Biochemist: This site asks a binder to do two jobs at once. It has greasy patches that want to be covered, but around them sit histidines, acids and arginines that lose water when a partner lands and need something polar in return. The target is a glycoside hydrolase from Mycobacterium gordonae, and the binder is a small helical protein. Everything we discuss, structures and outcomes alike, is computed; nothing has been measured.

Target sequence: MQRDTILAARAVSAAFPEIRTIGGVRPDSLKWHPNGQAIDVMIPDPTSAHGKALGDAVMRFAMAHRQQFNINHVIWQQTIHNPDGSSSLMENRGSATQNHMDHVHIATNGGGFPHGGESYRL

Starting binder sequence: RSPIERLLEEYAMSDGLSAAQIGEGLLKRAPGFSPADREAALRFLAEMAREATHPVFAEEFLRYRRRLQ

Modelled complex:
């Protein structure tokens, strides 16, 4: 993962001990995950009131630190959040996972790879 | 911005959408495109192909670009 994305992943893991899984680099048609510019913060029990509150808190945490993590955008519950504070409802994509109902997607501007393309794991 | 330009921006920021989902979504809307919308969609597909991290995705975006022309 790139520098900014590593910082975001570490900070989320430290701030939210209930988070058990943070996904990073994976194949995708779009650049964010394959480029190491995005993480998926998996929300336990995401349809519950507690799960929804946790996802909201993770999203707000990322946006509150958007300068430190160099955030490009955050997606949670079918809503894209931009660094200028704006947000908008996205089109329904037909599944809970594609609509970001079970994870918080955090994308960064990258900041480069720390060790010349070495993979980084949480 | 037009509704199409807004959709293209949303696609560009996405994850978990296949190139085929994006391409078929544009082809479905193409009969209603203005000339400006069509040009924006063609530029978008070229940009997605340039940014793609695997040749398979780049080729798929370019195939949809040709079909949209």
């Amino acid at each position: 993962m790139q520098r900014d994305t590593i910082l975001a992943a570490r900070a989320v893991s430290a701030a939210f001990p209930e988070i058990r899984t943070i996904g990073g680099v994976r194949p995708d048609s779009l650049k964010w995950h394959p480029n190491g510019q995005a993480i998926d913060v998996m929300i336990p029990d995401p349809t519950s009131a507690h799960g929804k509150a946790l996802g909201d808190a993770v999203m707000r945490f990322a946006m509150a630190h958007r300068q430190q993590f160099n955030i490009n955008h955050v997606i949670w519950q079918q809503t894209i959040h931009n660094p200028d504070g704006s947000s908008s409802l996205m089109e329904n994509r037909g599944s809970a996972t594609q609509n970001h109902m079970d994870h918080v997607h955090i994308a960064t501007n990258g900041g480069g790879f720390p060790h010349g393309g070495e993979s980084y794991r949480l | 911005r037009s509704p199409i330009e807004r959709l293209l921006e949303e696609y560009a920021m996405s994850d978990g959408l296949s190139a085929a989902q994006i391409g078929e979504g544009l082809l479905k809307r193409a009969p209603g495109f203005s000339p400006a919308d069509r040009e924006a969609a063609l530029r978008f597909l070229a940009e997605m192909a340039r940014e793609a991290t695997h040749p398979v995705f780049a080729e798929e975006f370019l195939r949809y670009r040709r079909r949209l022309q």

Let's begin with helix 1, the loop after it and the start of helix 2. Does M13R, together with L17F and A19S, sacrifice binding strength?

Structural biologist: Yes, some strength is predicted to be lost, so the starting design remains the parent. Binder Met13 lies against the target's Trp32, His73 and Ile80. Arg13 keeps His73 and Ile80 and gains a hydrogen bond to Asn82, but loses Trp32. Phe17 adds packing on Glu91 to the Arg93 contact, while losing Leu17's backbone hydrogen bond to Ser29. Ser19 keeps its own backbone bond to Ser29. A charged side chain probably suits the greasy patch less well than methionine, though the three edits aren't separated.

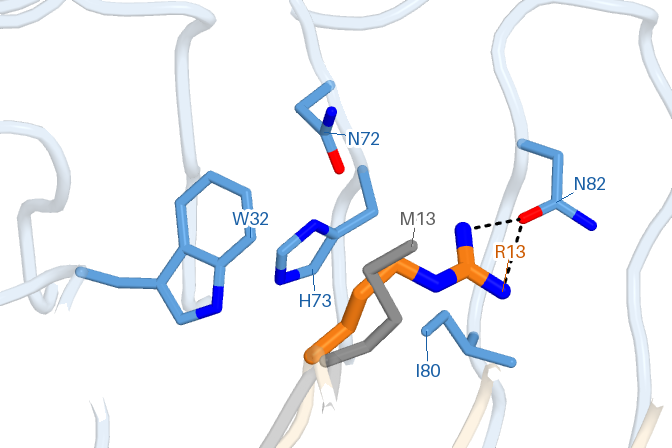
M13R in close-up, with the old side chain gray, the new one orange and target residues including Trp32, His73, Ile80 and Asn82 blue. Throughout, dashed lines are the polar contacts of just the one model drawn; some don't hold up in repeat predictions, and the text doesn't count them.

Biochemist: Does the I22M, R29K, F61A variant enhance binding of the binder to the target?

Structural biologist: No, it is predicted to reduce binding greatly, and the parent stays. In the parent, Ile22 on helix 2 only grazes target Leu30, Arg29 forms a salt bridge with Glu91, and Phe61 on helix 4 packs against Ser29. With all three changed, the model finds no dependable placement, so there are no new contacts to read. Phe61 to alanine removes a large aromatic surface, which may contribute, but the blame can't be assigned.

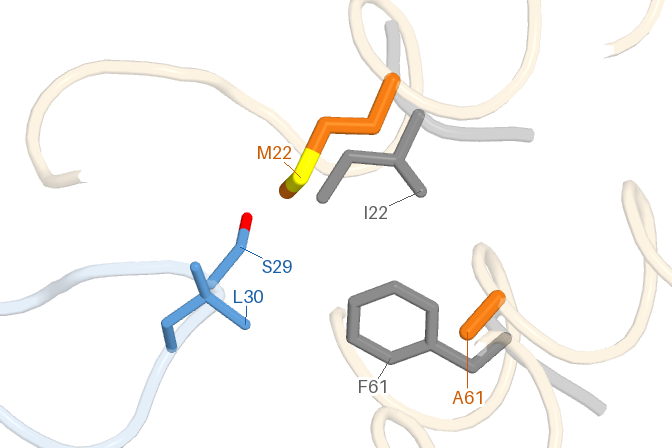
I22M and F61A in close-up, with target residues Ser29 and Leu30.

Biochemist: Does E10L impair binding of this binder to the target?

Structural biologist: Yes, binding is predicted to be severely impaired, and the parent is unchanged. Glu10, on helix 1, packs on target Met90, hydrogen-bonds to the backbone of Glu91 and makes a salt bridge with Arg93. It does this despite sitting near Glu91's own negative charge. The variant has no trustworthy pose. This is a single edit, so the loss belongs to it: leucine can't pair with Arg93, which is the likely reason.

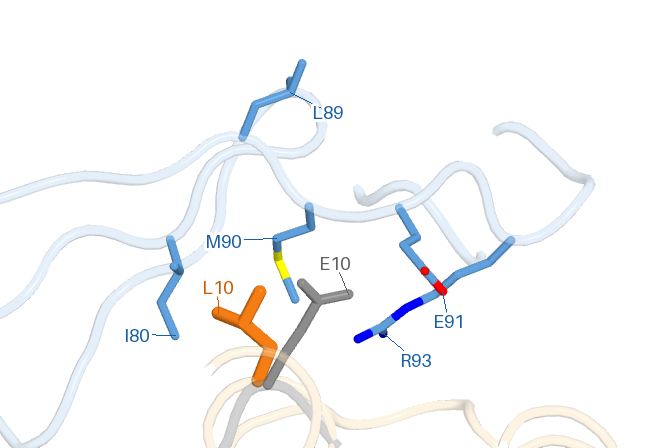
E10L in close-up, with target residues including Met90, Glu91 and Arg93.

Biochemist: What is the expected binding outcome of E10A with Y11F?

Structural biologist: Probably much diminished binding, so the parent holds. Ala10, like leucine there, has no charge to offer Arg93. Tyr11 touches target Leu30 and Glu91 only lightly, and phenylalanine removes just its hydroxyl. Again the model can't place the binder reliably. Losing the acid is the likelier cause, given E10L, but this pair doesn't show what Y11F does alone.

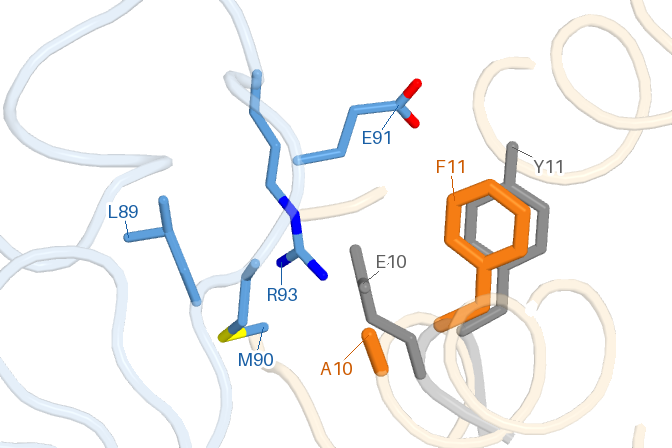
E10A and Y11F in close-up, with target residues including Met90, Glu91 and Arg93.

Biochemist: Does G16W, in the loop between helices 1 and 2, improve binding to the target?

Structural biologist: Yes, predicted binding improves, and this variant becomes the parent. Gly16 has only backbone hydrogen bonds, to target Asp28 and Gln98. Trp16 keeps both, packs on Arg26, Thr97, Gln98 and His103, and adds a hydrogen bond to His103. The gain comes from this edit alone, and the large aromatic surface it adds is the probable reason.

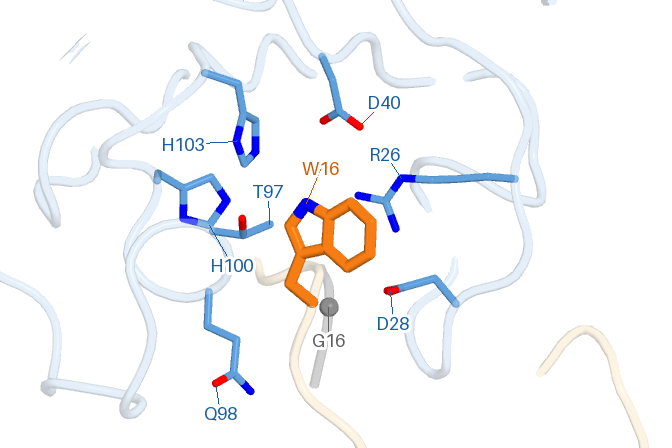
G16W in close-up, with target residues including Arg26, Thr97, Gln98 and His103.

Biochemist: Starting from that Trp16 parent, does D15Y with W16D and F57S sacrifice binding strength?

Structural biologist: Yes, a great deal by prediction, so the parent keeps its place. Asp15 makes a salt bridge with target Arg26 and hydrogen bonds to His33, His100 and His105, although it sits near the like-charged Asp40. Phe57, on helix 4, packs on Asp28 and Ser29. No convincing pose survives the three edits. Replacing Trp16 with a small acid gives up its broad packing, a plausible factor, but the individual shares are unknown.

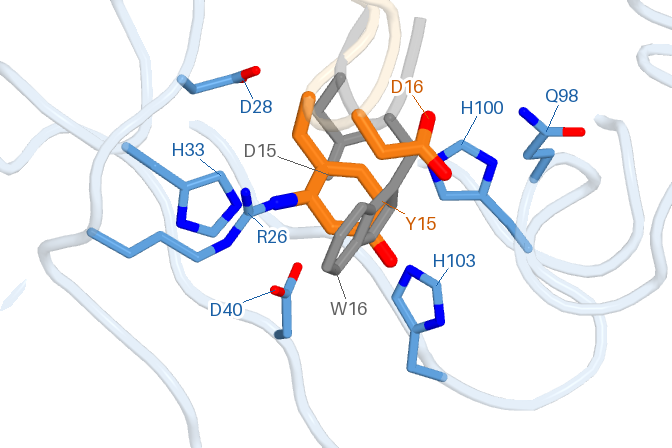
D15Y and W16D in close-up, with target residues including Arg26, His33, Asp40 and His103.

Biochemist: Does the W16S, L17T variant enhance binding of the binder to the target?

Structural biologist: No, it is predicted to reduce binding sharply; the parent stays. Here the contacts can be read. Ser16 keeps the backbone bonds to target Asp28 and Gln98 and gains a hydrogen bond to Arg26, but all of Trp16's packing goes. Thr17 exchanges Leu17's packing on Arg93 for a hydrogen bond. Nearby, Tyr11 gains contacts with Glu91 and Arg93, while Leu7 loses its packing on Glu91. The new polar bonds probably don't repay the lost surface.

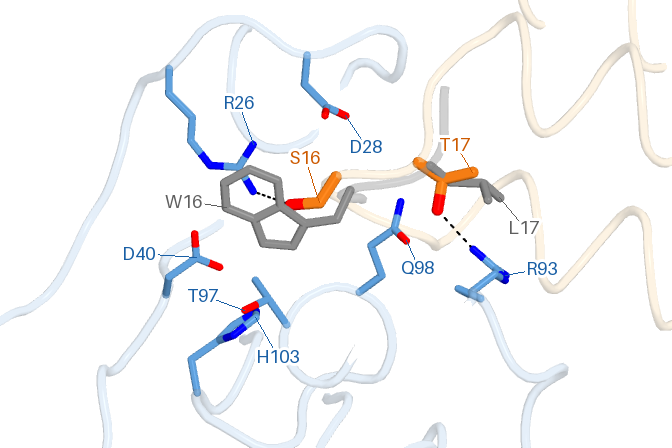
W16S and L17T in close-up, with target residues including Arg26, Arg93, Gln98 and His103.

Biochemist: Does D15S, with F57H, impair binding of this binder to the target?

Structural biologist: No, it is predicted to improve binding, and the pair is carried forward as the parent. Ser15 gives up the salt bridge with target Arg26 and the contacts with His33, but keeps hydrogen bonds to His100 and His105. His57 packs on Ser29 and hydrogen-bonds to it, without Phe57's contact with Asp28. Trp16 also lets go of His103. Removing a negative charge from beside Asp40 may be what helps, though the two edits aren't separated.

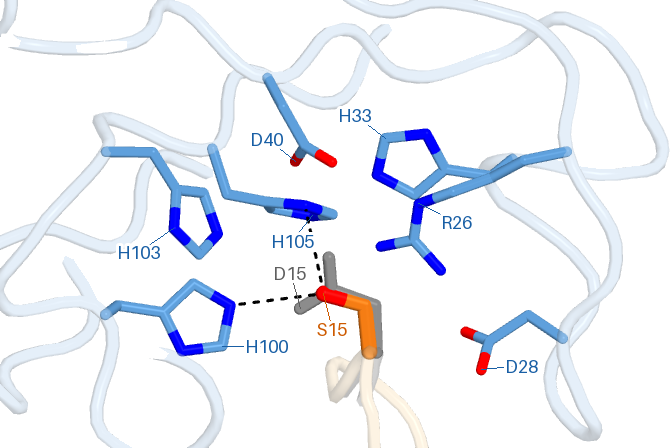
D15S in close-up, with target residues including Arg26, Asp40, His100 and His105.

Biochemist: What is the expected binding outcome of A52E with T53I, in the loop before helix 4?

Structural biologist: Probably much diminished binding, so the parent remains. Ala52 merely brushes target Ser29, and Thr53 packs on Pro34. The variant yields no reliable pose, and such modest contacts don't explain so large a predicted loss.

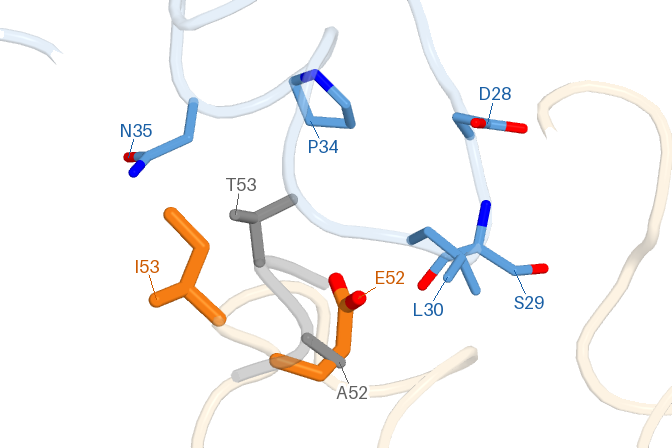
A52E and T53I laid onto the earlier design's pose, with target residues including Ser29 and Pro34.

Biochemist: Does Y11D, combined with M13L and H54E, improve binding to the target?

Structural biologist: No, it makes predicted binding far worse, and the parent stands. Tyr11 lightly touches target Leu30, Glu91 and Arg93; Met13 packs on His73 and Ile80; His54 has no steady partner. The pose is lost, so the contacts can't say which edit matters. Asp11 would bring a negative charge near Glu91, one possible problem.

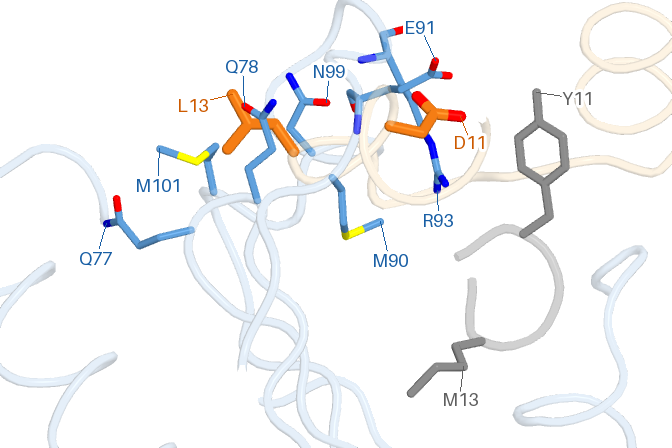
Y11D and M13L laid onto the earlier design's pose, with target residues including Met90, Glu91 and Arg93.

Biochemist: Does R29K, on its own this time, sacrifice binding strength?

Structural biologist: No, strength is predicted to be preserved, about level with the parent, which is kept. Lys29 makes the same salt bridge with target Glu91 that Arg29 did. Either positive charge seems to serve.

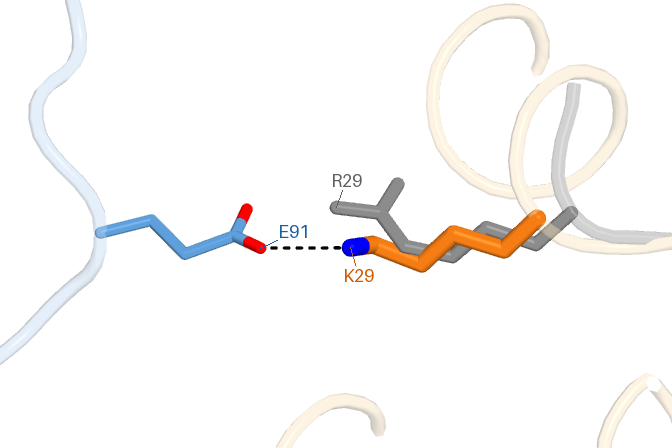
R29K in close-up, with target residue Glu91.

Biochemist: Does the L17F, F61Q variant enhance binding of the binder to the target?

Structural biologist: No, a large reduction is predicted, and the parent is retained. Leu17 packs on target Arg93 and Phe61 on Ser29. With both replaced, the model can't settle the binder. Gln61 loses an aromatic ring, which may hurt, but L17F could equally be responsible.

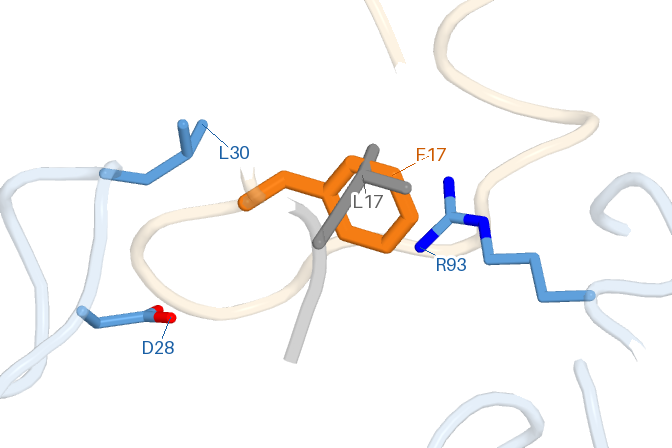
L17F laid onto the earlier design's pose, with target residues Asp28, Leu30 and Arg93.

Biochemist: Does Y11D alone impair binding of this binder to the target?

Structural biologist: Yes, predicted binding is badly impaired, so the parent doesn't change. This isolates the edit: it is enough to lose the reliable pose. Tyr11's light contacts with target Leu30, Glu91 and Arg93 don't fully account for that. Repulsion between Asp11 and Glu91 is a reasonable guess.

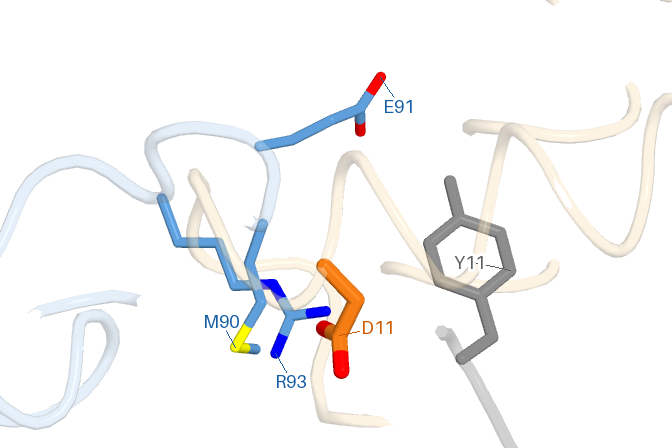
Y11D laid onto the earlier design's pose, with target residues Met90, Glu91 and Arg93.

Biochemist: What is the expected binding outcome of M13L with W16G and H57F?

Structural biologist: Probably much diminished binding; the parent stays. Leu13 keeps target His73 but not Ile80. Gly16 retains only the backbone bond to Gln98, losing the one to Asp28 and all side-chain packing. Phe57 regains Asp28 but drops the hydrogen bond to Ser29. Ser15 loses both histidines, and its new backbone bond to Arg93, like Leu17's to Ser29, doesn't rescue the prediction. The missing tryptophan surface is the likeliest cause, though not an isolated one.

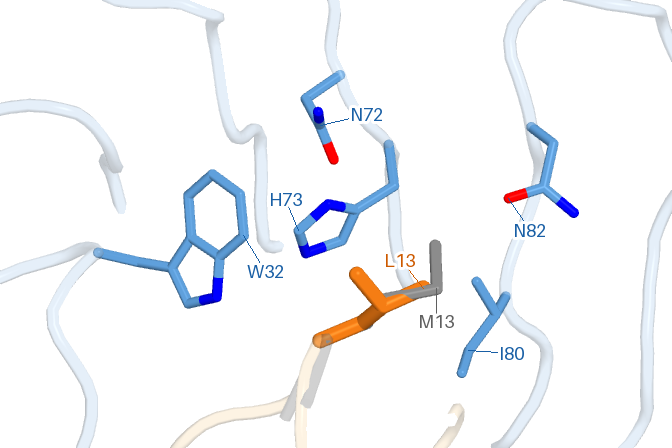
M13L in close-up, with target residues including Trp32, His73 and Ile80.

Biochemist: Does E10L with M13R improve binding to the target?

Structural biologist: No, it makes predicted binding far worse, and the parent is kept. In this parent Glu10 packs on target Ile80 as well as Met90, besides its bonds to Glu91's backbone and Arg93. No dependable pose remains. Losing the partner for Arg93 probably matters most, since E10L alone fared as badly in the starting design; M13R's share is unclear.

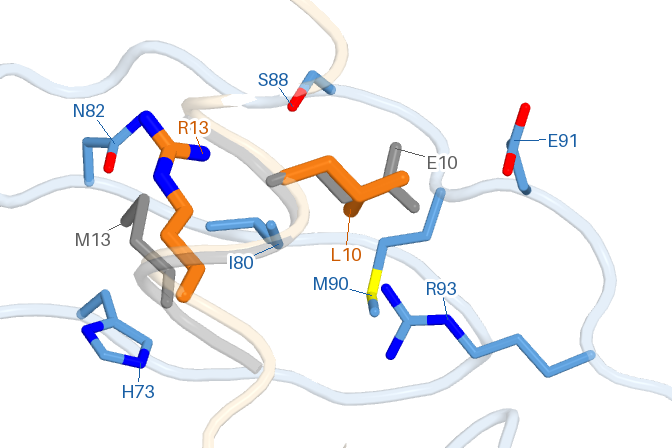
E10L and M13R laid onto the earlier design's pose, with target residues including His73, Ile80, Glu91 and Arg93.

Biochemist: Does M13L, now with H54E and V56R, sacrifice binding strength?

Structural biologist: No, strength is predicted to improve, and this variant becomes the parent. Leu13 keeps the backbone bond to target His73 and packs on Trp32 as well as His73 and Ile80. Glu54 only grazes Pro27, and Arg56, on helix 4, has no steady contact. An uncharged, greasy side chain suits that patch, so Leu13 may be helping, but the three edits aren't separated.

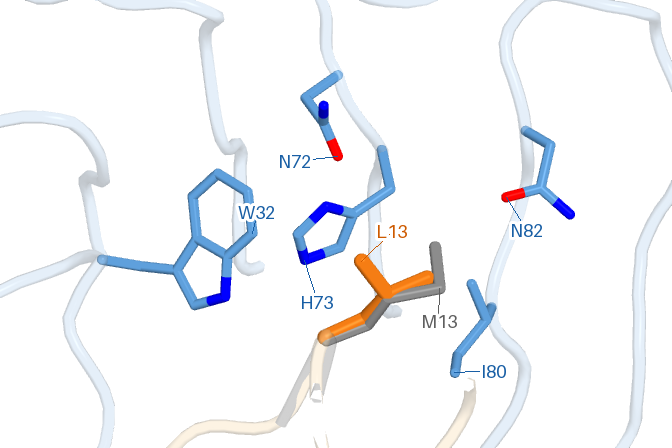
M13L in close-up, with target residues including Trp32, His73 and Ile80.

Biochemist: Does the L7H, S14M variant enhance binding of the binder to the target?

Structural biologist: No, it is predicted to reduce binding greatly, so the parent stays. His7 barely reaches target Glu91, where Leu7 packed. Met14 packs on Met90 but loses Ser14's hydrogen bond to Arg93, and Glu10 drops its Ile80 packing. Greasy contact is probably a poor exchange for a polar partner to Arg93, though L7H may share the blame.

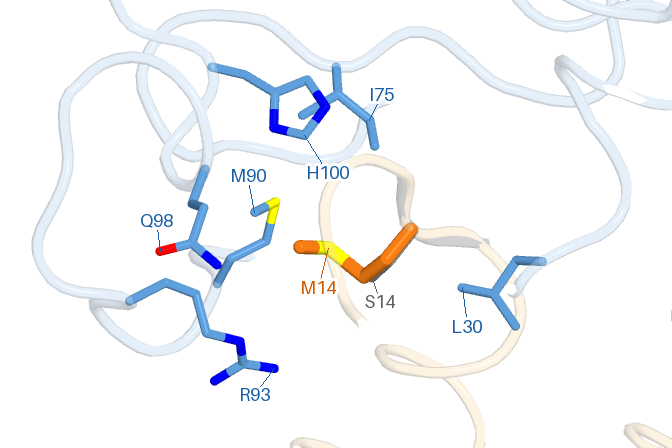
S14M in close-up, with target residues including Met90 and Arg93.

Biochemist: Which design is best overall, then?

Structural biologist: The one carrying M13L, D15S, G16W, H54E, V56R and F57H. It is predicted to bind far better than the starting design, with a confidently modelled interface.

Final binder sequence: RSPIERLLEEYALSSWLSAAQIGEGLLKRAPGFSPADREAALRFLAEMAREATEPRHAEEFLRYRRRLQ

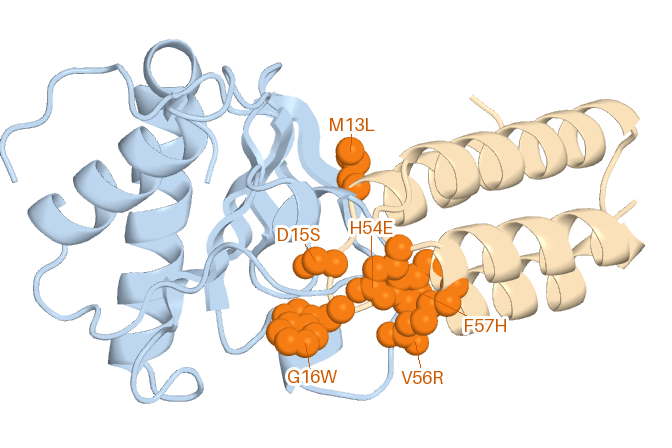
The whole final complex, with the target pale blue, the binder pale orange and the side chains that differ from the start as orange spheres.

Biochemist: What does this target want from a binder?

Structural biologist: The predictions favor an acid at position 10, facing target Arg93 and the backbone of Glu91; leucine there fails even alone. They favor tyrosine at 11 and speak clearly against aspartate. At 16 they favor tryptophan, a gain on its own over glycine, while serine, aspartate and glycine all sit in losing combinations. Position 29 needs a positive charge for Glu91, and lysine or arginine will do.

Other lessons are more tentative, because the edits came together. Position 13 seems to want a greasy side chain against Trp32, His73 and Ile80: leucine appears in winning and losing sets, arginine only in losing ones. Small, polar serine looks suitable at 15, near the histidines and Asp40, and at 14, beside Arg93. Leucine is the safer choice at 17, and histidine at 57 belongs to a winning pair. Avoid giving up Glu10's charge or Trp16's surface, and be wary of changing 52, 53 or 61, where the losses are large but unexplained.